# Designing a minibinder against a predicted metal-binding protein from Bacillota

Target, a predicted metal-binding protein from Bacillota: MDENQEKIIEELKDLAIENEASNVALIKIDDIRFSSEFRDICETKTCGAYGTNWMCPPYIGDIHKLMLKAQSFKDGLIIQTIDHLEDSFDIQGMLNAGKTINNLARKLKNSHIIKKLGEIMVLGSGACGYCKKCSVLNNASCPFPNMAVSSIEAYGIDASSLAKAGNLNYINGQNTVTYYSLILFNQRK

Starting minibinder, our first reference: RGEMFARILAEVFENPDDFEESAEIMKELFKEEAEKLGMSPEEQQAEFQELFRLFMVYYSRYKNNN

Backbone model:
């Protein structure tokens, strides 16, 4: 990694921490686990249940193409948020935590500093959450592409392997939720 | 565990569109599977959070009336 890119990465880490990230870590994409197992099972067992839902291929996209796209990058910056829950099944707390990590991902995605990394991809956790009703349900293109955030789940990325690769804790205490954003890029050598 | 999550989500999405109702059904189904598999509370916390992230990805795309 050249000196200029190292400085850019440090500025991104600082920006993430300033905007509520609990931890950040630089990783190699080769060190994380990708799996299509859940998607493959869902497509064979649940596709017929709703006909046009996310589990039918055209709507969600081909998981293998998504994983290949993510694996075309060599490096990643993990952004981890840790939020408190009322209990281990606190749905509202998990929703709020999802808004926090994906809003952070949007801030990073739209930062001036990230443009200096060249080709990048920014992922969050769970639902994008920017619009109340996503236009994808009407087979329409996203009207806010700069605010749209896909997820590590949609790309078949195993969150526990992110934590392991970043030397971060996957579970961070009783009644907490830990969510991830991942910036995929390539270091210059 | 991919099979467990897929079974739970398939059943959840056969039920009413109300978000709170869908989330409660998901919790009930997960707790039943966790008990059968003998999951510790820490394991349940970790696994349910992953299931919830998947639920949110699929719920927002299919039943997006939120």
């Amino acid at each position: 990694m050249d000196e200029n890119q190292e400085k850019i990465i440090e500025e991104l880490k600082d920006l993430a921490i300033e905007n509520e990230a609990s931890n950040v870590a630089l990783i190699k994409i080769d060190d994380i686990r990708f799996s299509s197992e859940f998607r493959d099972i869902c497509e064979t067992k649940t596709c017929g249940a709703y006909g046009t839902n996310w589990m039918c291929p055209p709507y969600i996209g081909d998981i293998h193409k998504l994983m290949l796209k993510a694996q075309s990058f060599k490096d990643g910056l993990i952004i981890q948020t840790i939020d408190h829950l009322e209990d281990s099944f606190d749905i509202q707390g998990m929703l709020n935590a999802g808004k926090t990590i994906n809003n952070l991902a949007r801030k990073l995605k739209n930062s001036h500093i990230i443009k200096k990394l060249g080709e990048i991809m920014v992922l969050g956790s769970g639902a994008c959450g920017y619009c109340k009703k996503c236009s994808v349900l009407n087979n329409a293109s996203c009207p806010f592409p700069n605010m749209a955030v896909s997820s590590i789940e949609a790309y078949g990325i195993d969150a526990s392997s992110l934590a392991k690769a970043g030397n971060l804790n996957y579970i961070n205490g009783q009644n907490t939720v830990t969510y991830y954003s991942l910036i995929l890029f390539n270091q210059r050598k | 565990r991919g099979e467990m999550f897929a079974r739970i989500l398939a059943e959840v999405f056969e039920n009413p569109d109300d978000f709170e109702e869908s989330a409660e059904i998901m919790k009930e189904l997960f707790k039943e599977e966790a008990e059968k598999l003998g999951m510790s509370p820490e394991e349940q916390q970790a696994e349910f959070q992953e299931l919830f992230r998947l639920f949110m990805v699929y719920y927002s795309r299919y039943k997006n009336n939120n």

The structures and the binding effects discussed here are all computed estimates, not measurements, and would need experiments to confirm them.

## Variant 1: R53->P

The first substitution is R53->P, in helix 3 of the binder. Predicted affinity increases, so this variant becomes the reference.

In the starting design, R53 packs against the target's E153 and Y179 and forms a salt bridge with E153. P53 cannot keep that charge pairing, but it still packs against both residues. Nearby, the side chain of binder Q49 gains hydrogen bonds to the backbone of target Y170 and T178, while binder Q45 gives up its hydrogen bonds to S88 and to the backbone of N175. Proline is usually awkward inside a helix, and these mixed changes do not fully explain the gain.

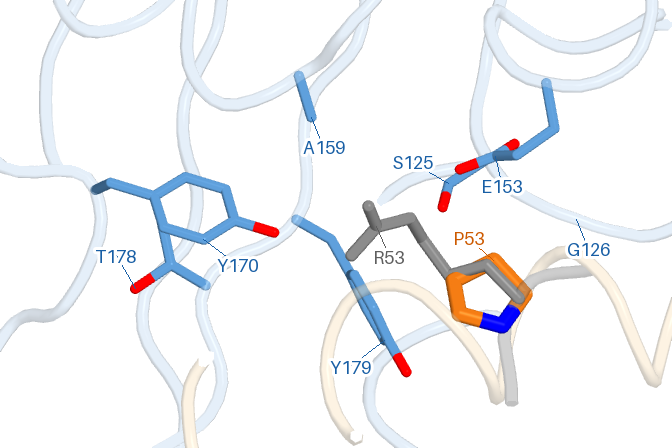
Close-up of R53->P, with the old side chain in gray, the new one in orange and target residues S125, G126, E153, A159, Y170, T178 and Y179 in blue. Only one of the repeated predictions is pictured each time, with dashes for its possible hydrogen bonds; the description keeps to bonds found in a majority of the models.

## Variant 2: A10->I with S60->E

Two substitutions arrive together: A10->I in helix 1 and S60->E in helix 3. The predicted effect is positive, and the pair is carried forward as the new reference.

A10 only just reaches the target's T46. I10 packs against C42, K45 and T46, and its backbone hydrogen-bonds to N53. At the other site, S60 sits lightly against A127 and L137; E60 packs on both, and its side chain hydrogen-bonds to the backbone of C128 and G129. A likely reason for the gain is that both new side chains are larger and reach more of the target. Which one matters more, we cannot say.

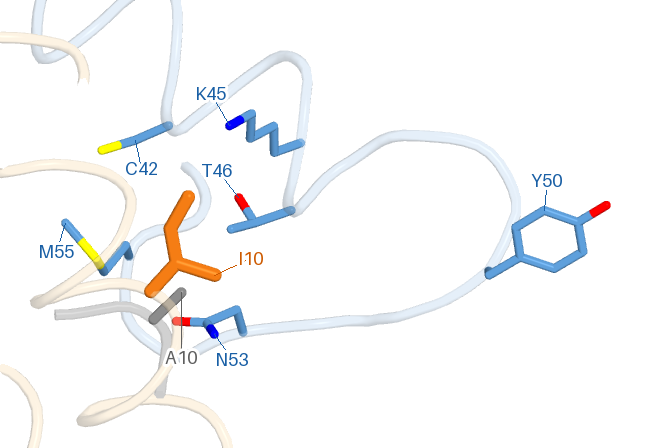
Close-up of A10->I, with target residues C42, K45, T46, Y50, N53 and M55.

## Variant 3: G2->Y

Now a single substitution near the start of helix 1, G2->Y. Predicted affinity decreases, and by a large margin, so the reference stays put.

G2 lies lightly against the target's E37, F38 and I41. Y2 finds no stable partner there, and the whole binder shifts. Binder F5 and A6 both lose their packing on F38, and R1 loses its salt bridge with D158. The probable problem is bulk: glycine has no side chain, and a tyrosine ring needs space that this close approach may not offer.

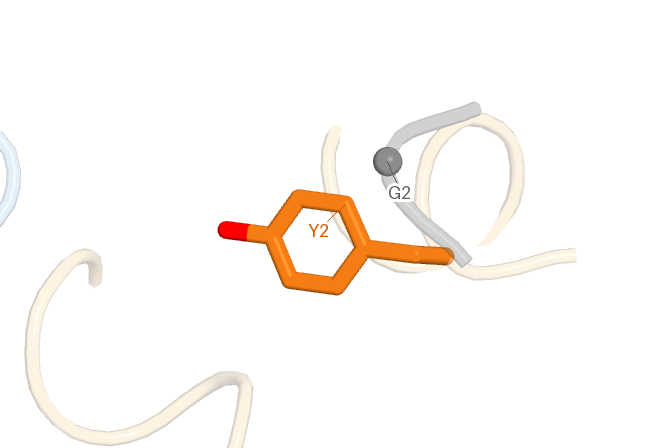
Close-up of G2->Y, with the old binder laid onto the new pose and no target residue close enough to be drawn.

## Variant 4: G2->Y with Y58->F

The same G2->Y returns, joined by Y58->F in helix 3. Again the predicted effect is strongly negative, and the reference is unchanged.

In the reference, Y58 packs on the target's F38 and M55 and hydrogen-bonds to R39. Phenylalanine keeps the ring but lacks the hydroxyl, so it could not make that hydrogen bond through its side chain. Here, though, the model offers no reliable placement for the binder, so there are no new contacts to interpret. Since G2->Y alone already costs a great deal, the part played by Y58->F stays open.

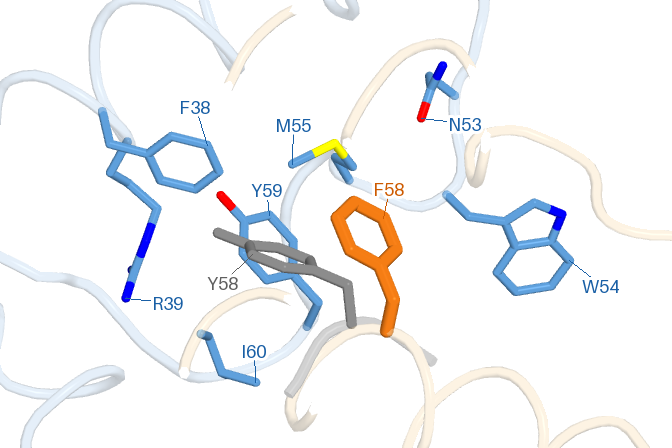
Close-up of Y58->F, with the variant laid onto the earlier design's pose and target residues F38, R39, N53, W54, M55, Y59 and I60.

## Variant 5: Q49->A with N66->W

This variant combines Q49->A in helix 3 with N66->W at the binder's tail. Predicted affinity decreases, and we keep the reference.

Q49 packs on the target's V177 and T178, and its side chain hydrogen-bonds to the backbone of Y170 and T178. A49 merely grazes M94, V177 and Y179. At the tail, W66 packs on the target's W54, just as N66 does. The loss plausibly comes from alanine having no polar group to replace the glutamine's hydrogen bonds, although the tail substitution was not tested separately.

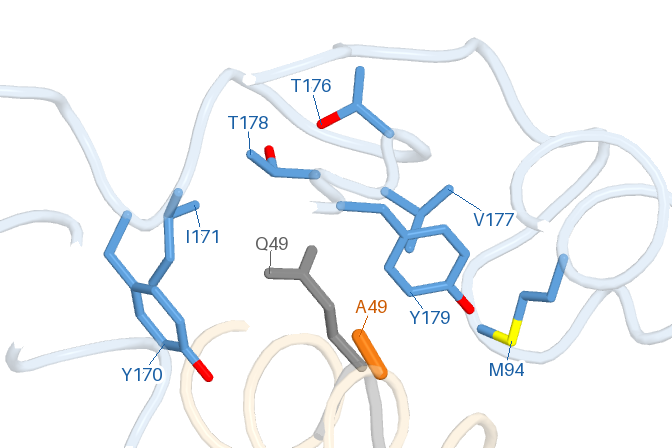
Close-up of Q49->A, with target residues M94, Y170, I171, T176, V177, T178 and Y179.

## Variant 6: F13->Y with F52->L

Next come F13->Y in helix 1 and F52->L in helix 3. The predicted effect is negative, and the reference holds.

F13 packs on the target's W54 and M55 and shares a backbone-to-backbone hydrogen bond with W54. Y13 packs on N53 and W54 instead, and its side chain hydrogen-bonds to the backbone of T52. L52 touches the same target residues as F52 did: I91, M94 and L95. Leucine is smaller and not aromatic, so it may fill that greasy patch less well, but the F13 change could equally be responsible.

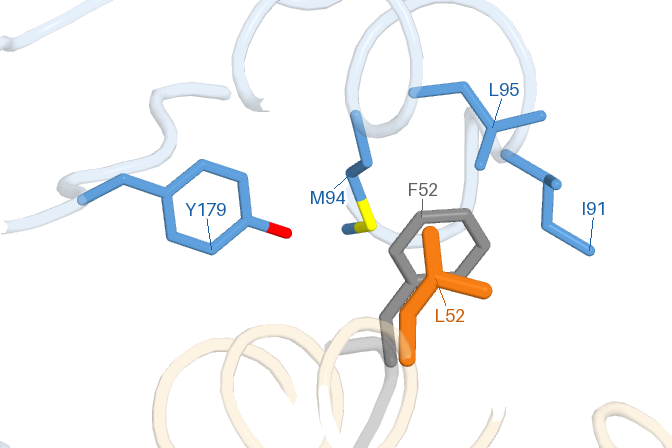
Close-up of F52->L, with target residues I91, M94, L95 and Y179.

## Variant 7: R1->T with V57->I

Here R1->T, at the binder's first residue, joins V57->I in helix 3. Predicted affinity increases, and this variant becomes the reference.

R1 has a salt bridge with the target's D158; T1 has no lasting contact at all. I57 keeps V57's packing on I60 and G126, and its backbone now hydrogen-bonds to Y59. Elsewhere, binder Q45 gains a hydrogen bond to T176, while Y58 loses its bond to R39. One reading is that isoleucine's slightly larger hydrophobic side chain suits this spot, and that the salt bridge at the end of the chain was dispensable.

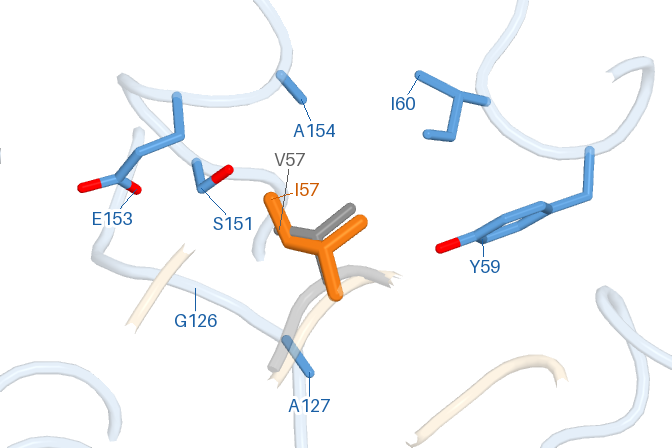
Close-up of V57->I, with target residues Y59, I60, G126, A127, S151, E153 and A154.

## Variant 8: G2->Y

With a new reference in place, G2->Y is tried again on its own. The predicted effect is negative, and large; the reference stays.

G2 rests lightly by the target's F38 and I41. Y2 just reaches F38, and the binder shifts once more. Binder F5 and A6 lose their packing on F38, and A6 also leaves I41. Some new contacts appear between Q45 and the target's S88 and Q174, at the far end of the interface, but they do not rescue the prediction. Crowding by the large ring remains the simplest inference.

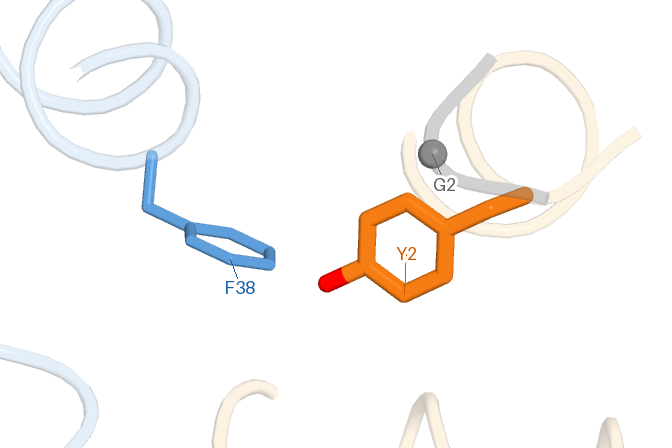
Close-up of G2->Y, with the old binder laid onto the new pose and target residue F38.

## Variant 9: G2->Y with Y58->F

The earlier pair, G2->Y and Y58->F, is also repeated on the new reference. Predicted affinity falls sharply, and nothing is carried forward.

This time there is a placement to look at, and it has moved. Y2 packs on the target's I41. Y58 used to pack on F38, M55, Y59 and I60, whereas F58 packs on C47. Binder F5 and A6 again come away from F38. Fresh contacts form elsewhere, such as binder F52 on Y179, without making up the difference. The shift resembles that of G2->Y alone, so the cost of Y58->F still cannot be separated.

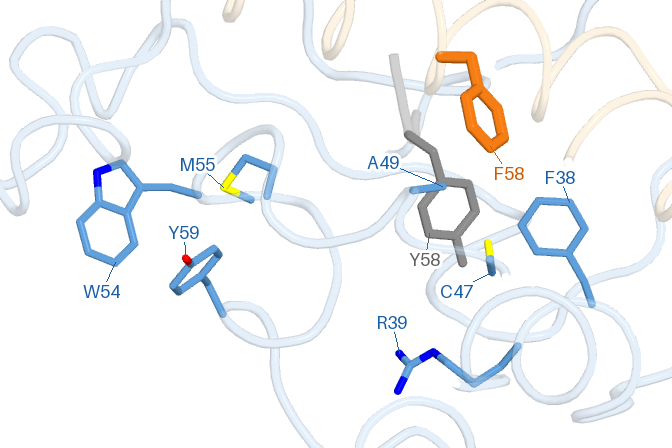
Close-up of Y58->F, with target residues F38, R39, C47, A49, W54, M55 and Y59.

## Variant 10: M56->V with Y62->K

Two neighbours in helix 3 change: M56->V and Y62->K. Predicted affinity decreases, so the reference remains.

M56 packs on the target's L95, and the shorter V56 only skims L95 and A127. Y62 packs on W54, but K62 has no steady partner. Swapping an aromatic ring for a flexible charged chain beside a tryptophan is a reasonable suspect. Both sites lose packing, however, so the blame may be shared.

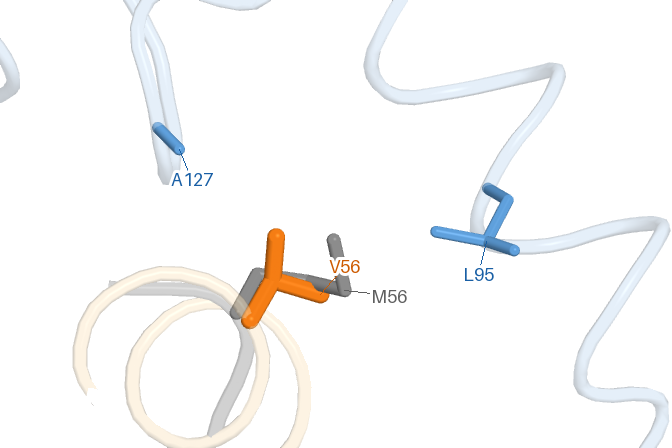
Close-up of M56->V, with target residues L95 and A127.

## Variant 11: G2->Y with E50->D

G2->Y appears with a new partner, E50->D in helix 3. The predicted effect is negative, again by a wide margin, and we stay with the reference.

Individually, both new residues look busy. Y2 packs on the target's F38, and D50 hydrogen-bonds to Y170, which E50 only brushes. Yet binder A6 loses F38, and F13 loses W54 and M55. The new contacts seem to come at the expense of established hydrophobic packing, which again fits a tyrosine too bulky for position 2.

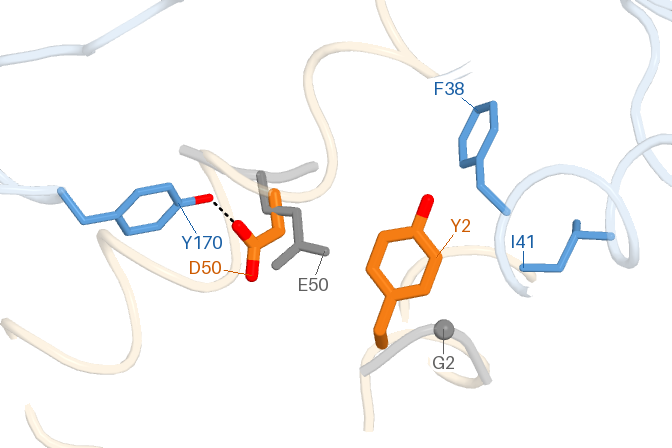
Close-up of G2->Y and E50->D, with the old binder laid onto the new pose and target residues F38, I41 and Y170.

## Variant 12: F48->M

A single substitution in the middle of helix 3: F48->M. Predicted affinity decreases greatly, and the reference is kept.

F48 packs on the target's F89, I91 and M94. With M48, the model no longer settles on a trustworthy placement, so no replacement contacts can be described. Methionine is hydrophobic too, so greasiness alone does not appear to be enough; the flat aromatic ring is probably what counts. With nothing else altered, this result belongs to F48.

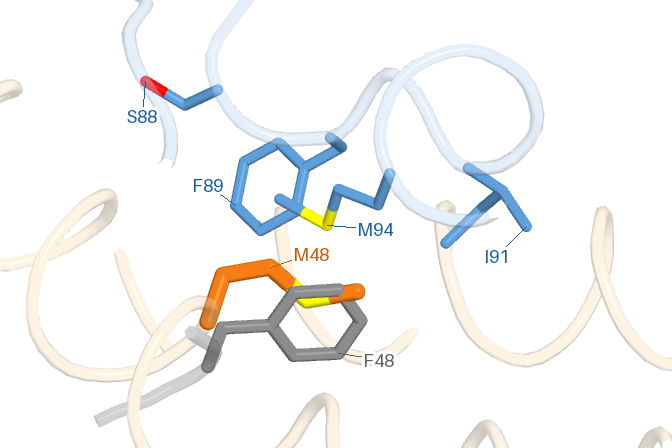
Close-up of F48->M, with target residues S88, F89, I91 and M94.

## Variant 13: F5->L with F30->S

Two phenylalanines are replaced: F5->L in helix 1 and F30->S in helix 2. The predicted effect is strongly negative, and the reference does not move.

F5 packs on the target's F38, and F30 packs on F89. The variant has no dependable placement, so what L5 and S30 would touch is unknown. Serine is small and polar, a poor match for a phenylalanine partner, while leucine at least stays hydrophobic. That makes F30->S the likelier culprit, but only by inference.

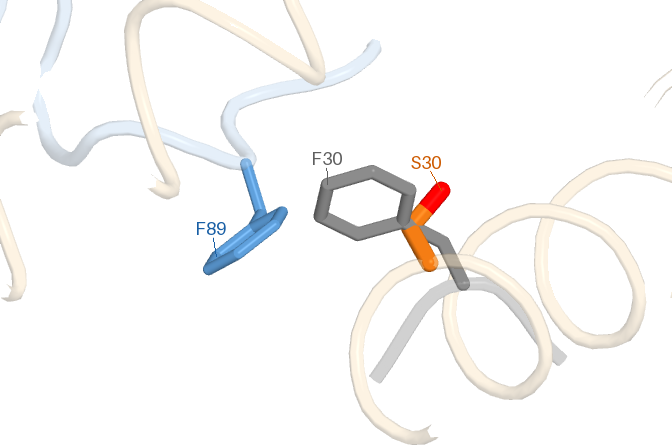
Close-up of F30->S, with the variant laid onto the earlier design's pose and target residue F89.

## Variant 14: F13->M with Q44->R

F13->M in helix 1 is paired with Q44->R in helix 3. Predicted affinity decreases, and the reference stands.

F13 packs on the target's W54 and M55; M13 keeps only W54. Q44 and R44 alike sit loosely near F89. Binder F19 also loses its packing on I91, although R61 picks up a hydrogen bond to the backbone of I60. Losing the aromatic ring at position 13 is a plausible cause, though Q44->R cannot be ruled out.

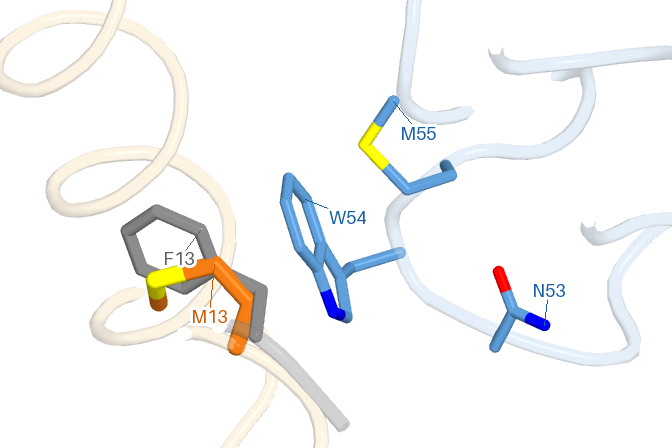
Close-up of F13->M, with target residues N53, W54 and M55.

## Variant 15: F19->W with R61->Y

Now F19->W in helix 2 and R61->Y in helix 3. The predicted effect is negative, and the reference is retained.

W19 packs on the target's I91 and L95, exactly as F19 does. The clearer change is at position 61. The side chain of R61 hydrogen-bonds to the backbone of W54 and C56; Y61 packs on W54, P57 and Y59 but makes neither bond. Binder N64 also loses its contacts with C134. Losing arginine's polar reach probably hurts, though the larger ring at 19 may contribute.

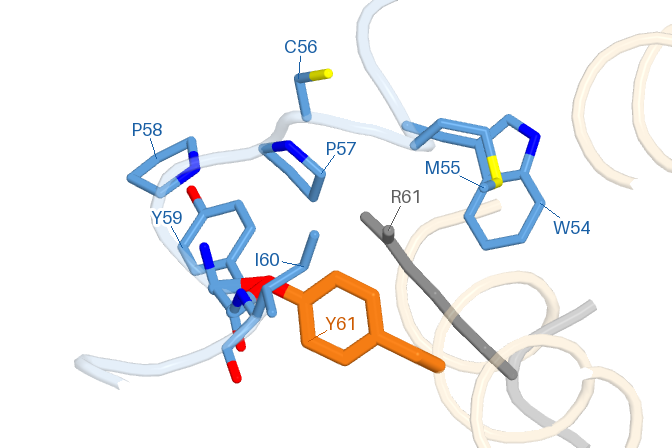
Close-up of R61->Y, with target residues W54, M55, C56, P57, P58, Y59 and I60.

## Variant 16: I10->R with F13->Y

Both substitutions fall in helix 1: I10->R and F13->Y. Predicted affinity decreases, leaving the reference in place.

I10 packs on the target's K45 and T46, with its backbone hydrogen-bonded to N53. R10 just grazes Y50. F13's packing on W54 and M55 also disappears, as Y13 finds no steady contact. A positive arginine is an unlikely neighbour for the positive K45, which may explain part of the loss.

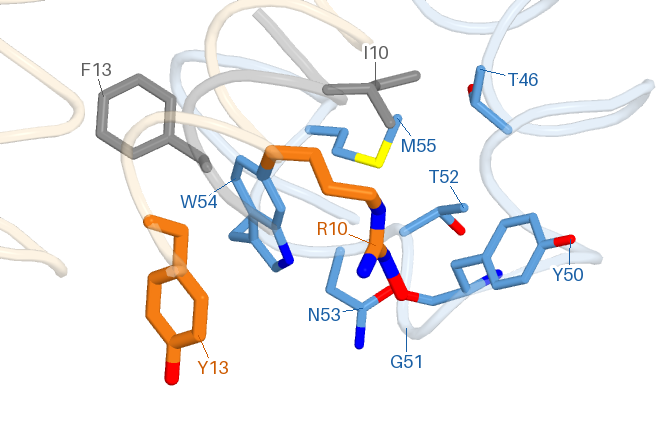
Close-up of I10->R and F13->Y, with target residues T46, Y50, G51, T52, N53, W54 and M55.

## Variant 17: F52->R with E60->R

Two arginines enter helix 3: F52->R and E60->R. Predicted affinity drops by a large amount, and the reference is unchanged.

The binder adopts a different placement. F52 had packed on the target's I91, M94 and L95; R52 packs on F89 and M94, and its side chain hydrogen-bonds to the backbone of S88 and T176. E60 had packed on A127 and L137, while R60 moves to C47 and G48. So new hydrogen bonds do not guarantee a better prediction. Putting a charge into a hydrophobic patch is the likely fault at 52, but the two changes are not separated.

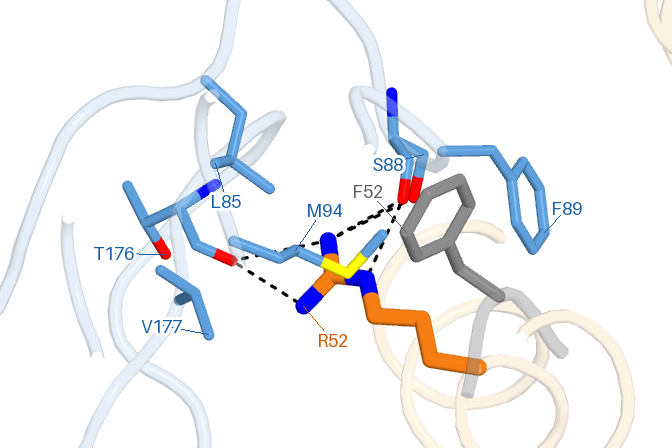
Close-up of F52->R, with the old binder laid onto the new pose and target residues L85, S88, F89, M94, T176 and V177.

## Variant 18: A23->L with K27->E

The last pair lies in helix 2: A23->L and K27->E. The predicted effect is negative and large, so the reference survives.

Direct contacts hardly change: L23 packs on the target's I91 as A23 did, and E27 packs on F89 as K27 did. Losses appear elsewhere, including binder F19 from I91 and R61's hydrogen bond to the backbone of W54. Extra bulk at 23 or reversed charge at 27 could be to blame, but the contacts do not account for so large a drop.

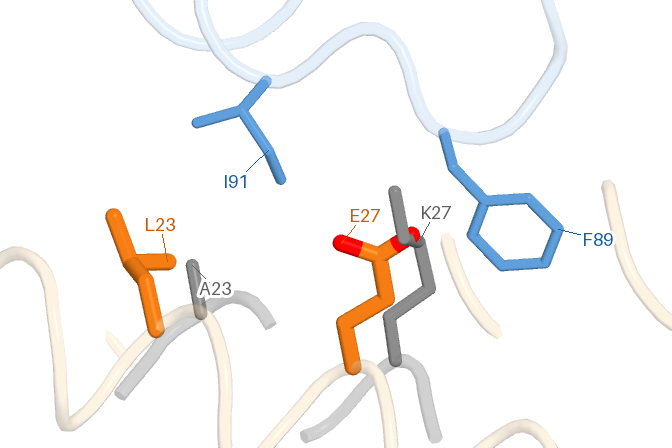
Close-up of K27->E and A23->L, with target residues F89 and I91.

## The best design

The overall best is the variant carrying R53->P, A10->I, S60->E, R1->T and V57->I. Its predicted affinity is far higher than that of the starting design, and its modelled interface is confident.

Final minibinder: TGEMFARILIEVFENPDDFEESAEIMKELFKEEAEKLGMSPEEQQAEFQELFPLFMIYYERYKNNN

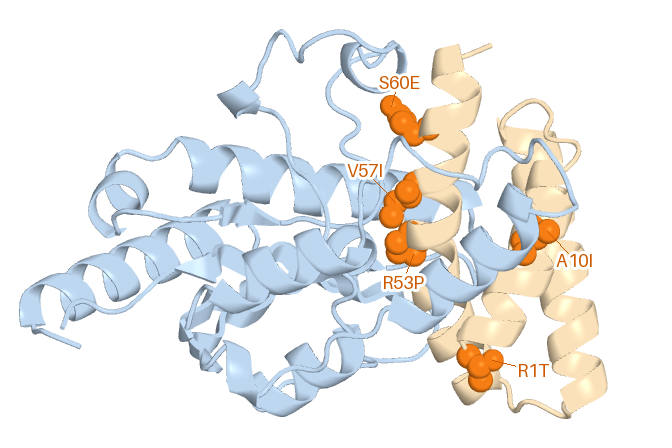
The whole final complex, with the target in pale blue, the binder in pale orange and the side chains that differ from the start as orange spheres.

## What this target wants from a binder

The predictions favor a hydrophobic, largely aromatic core. Binder F48, against the target's F89, I91 and M94, has the clearest support, since even methionine fails there by itself. F52, beside I91, M94 and L95, also looks best left aromatic: leucine and arginine both accompany losses, though never alone. The same caution applies to F13 near W54 and M55, where tyrosine and methionine do no better, and to F5 and F30.

At the start of helix 1, keep position 2 small. G2->Y is strongly unfavorable alone and in every pairing, and F5 or A6 loses its packing on F38 wherever a placement can be read. Further along, position 10 appears to prefer a medium-sized hydrophobic residue near K45 and T46, not arginine.

Around the core, well-placed polar side chains seem useful. Q49 and R61 reach the target's backbone, and replacing either accompanies a loss. Position 60 is compatible with glutamate, while arginine there coincides with a displaced binder. Position 53 accepts proline despite the lost salt bridge, and position 57 tolerates isoleucine, perhaps gaining from it.

What to avoid, on these predictions, is bulk at position 2, charge in the hydrophobic patch, and trading core packing for new hydrogen bonds. Where substitutions came in pairs, testing each one alone would be the natural next step.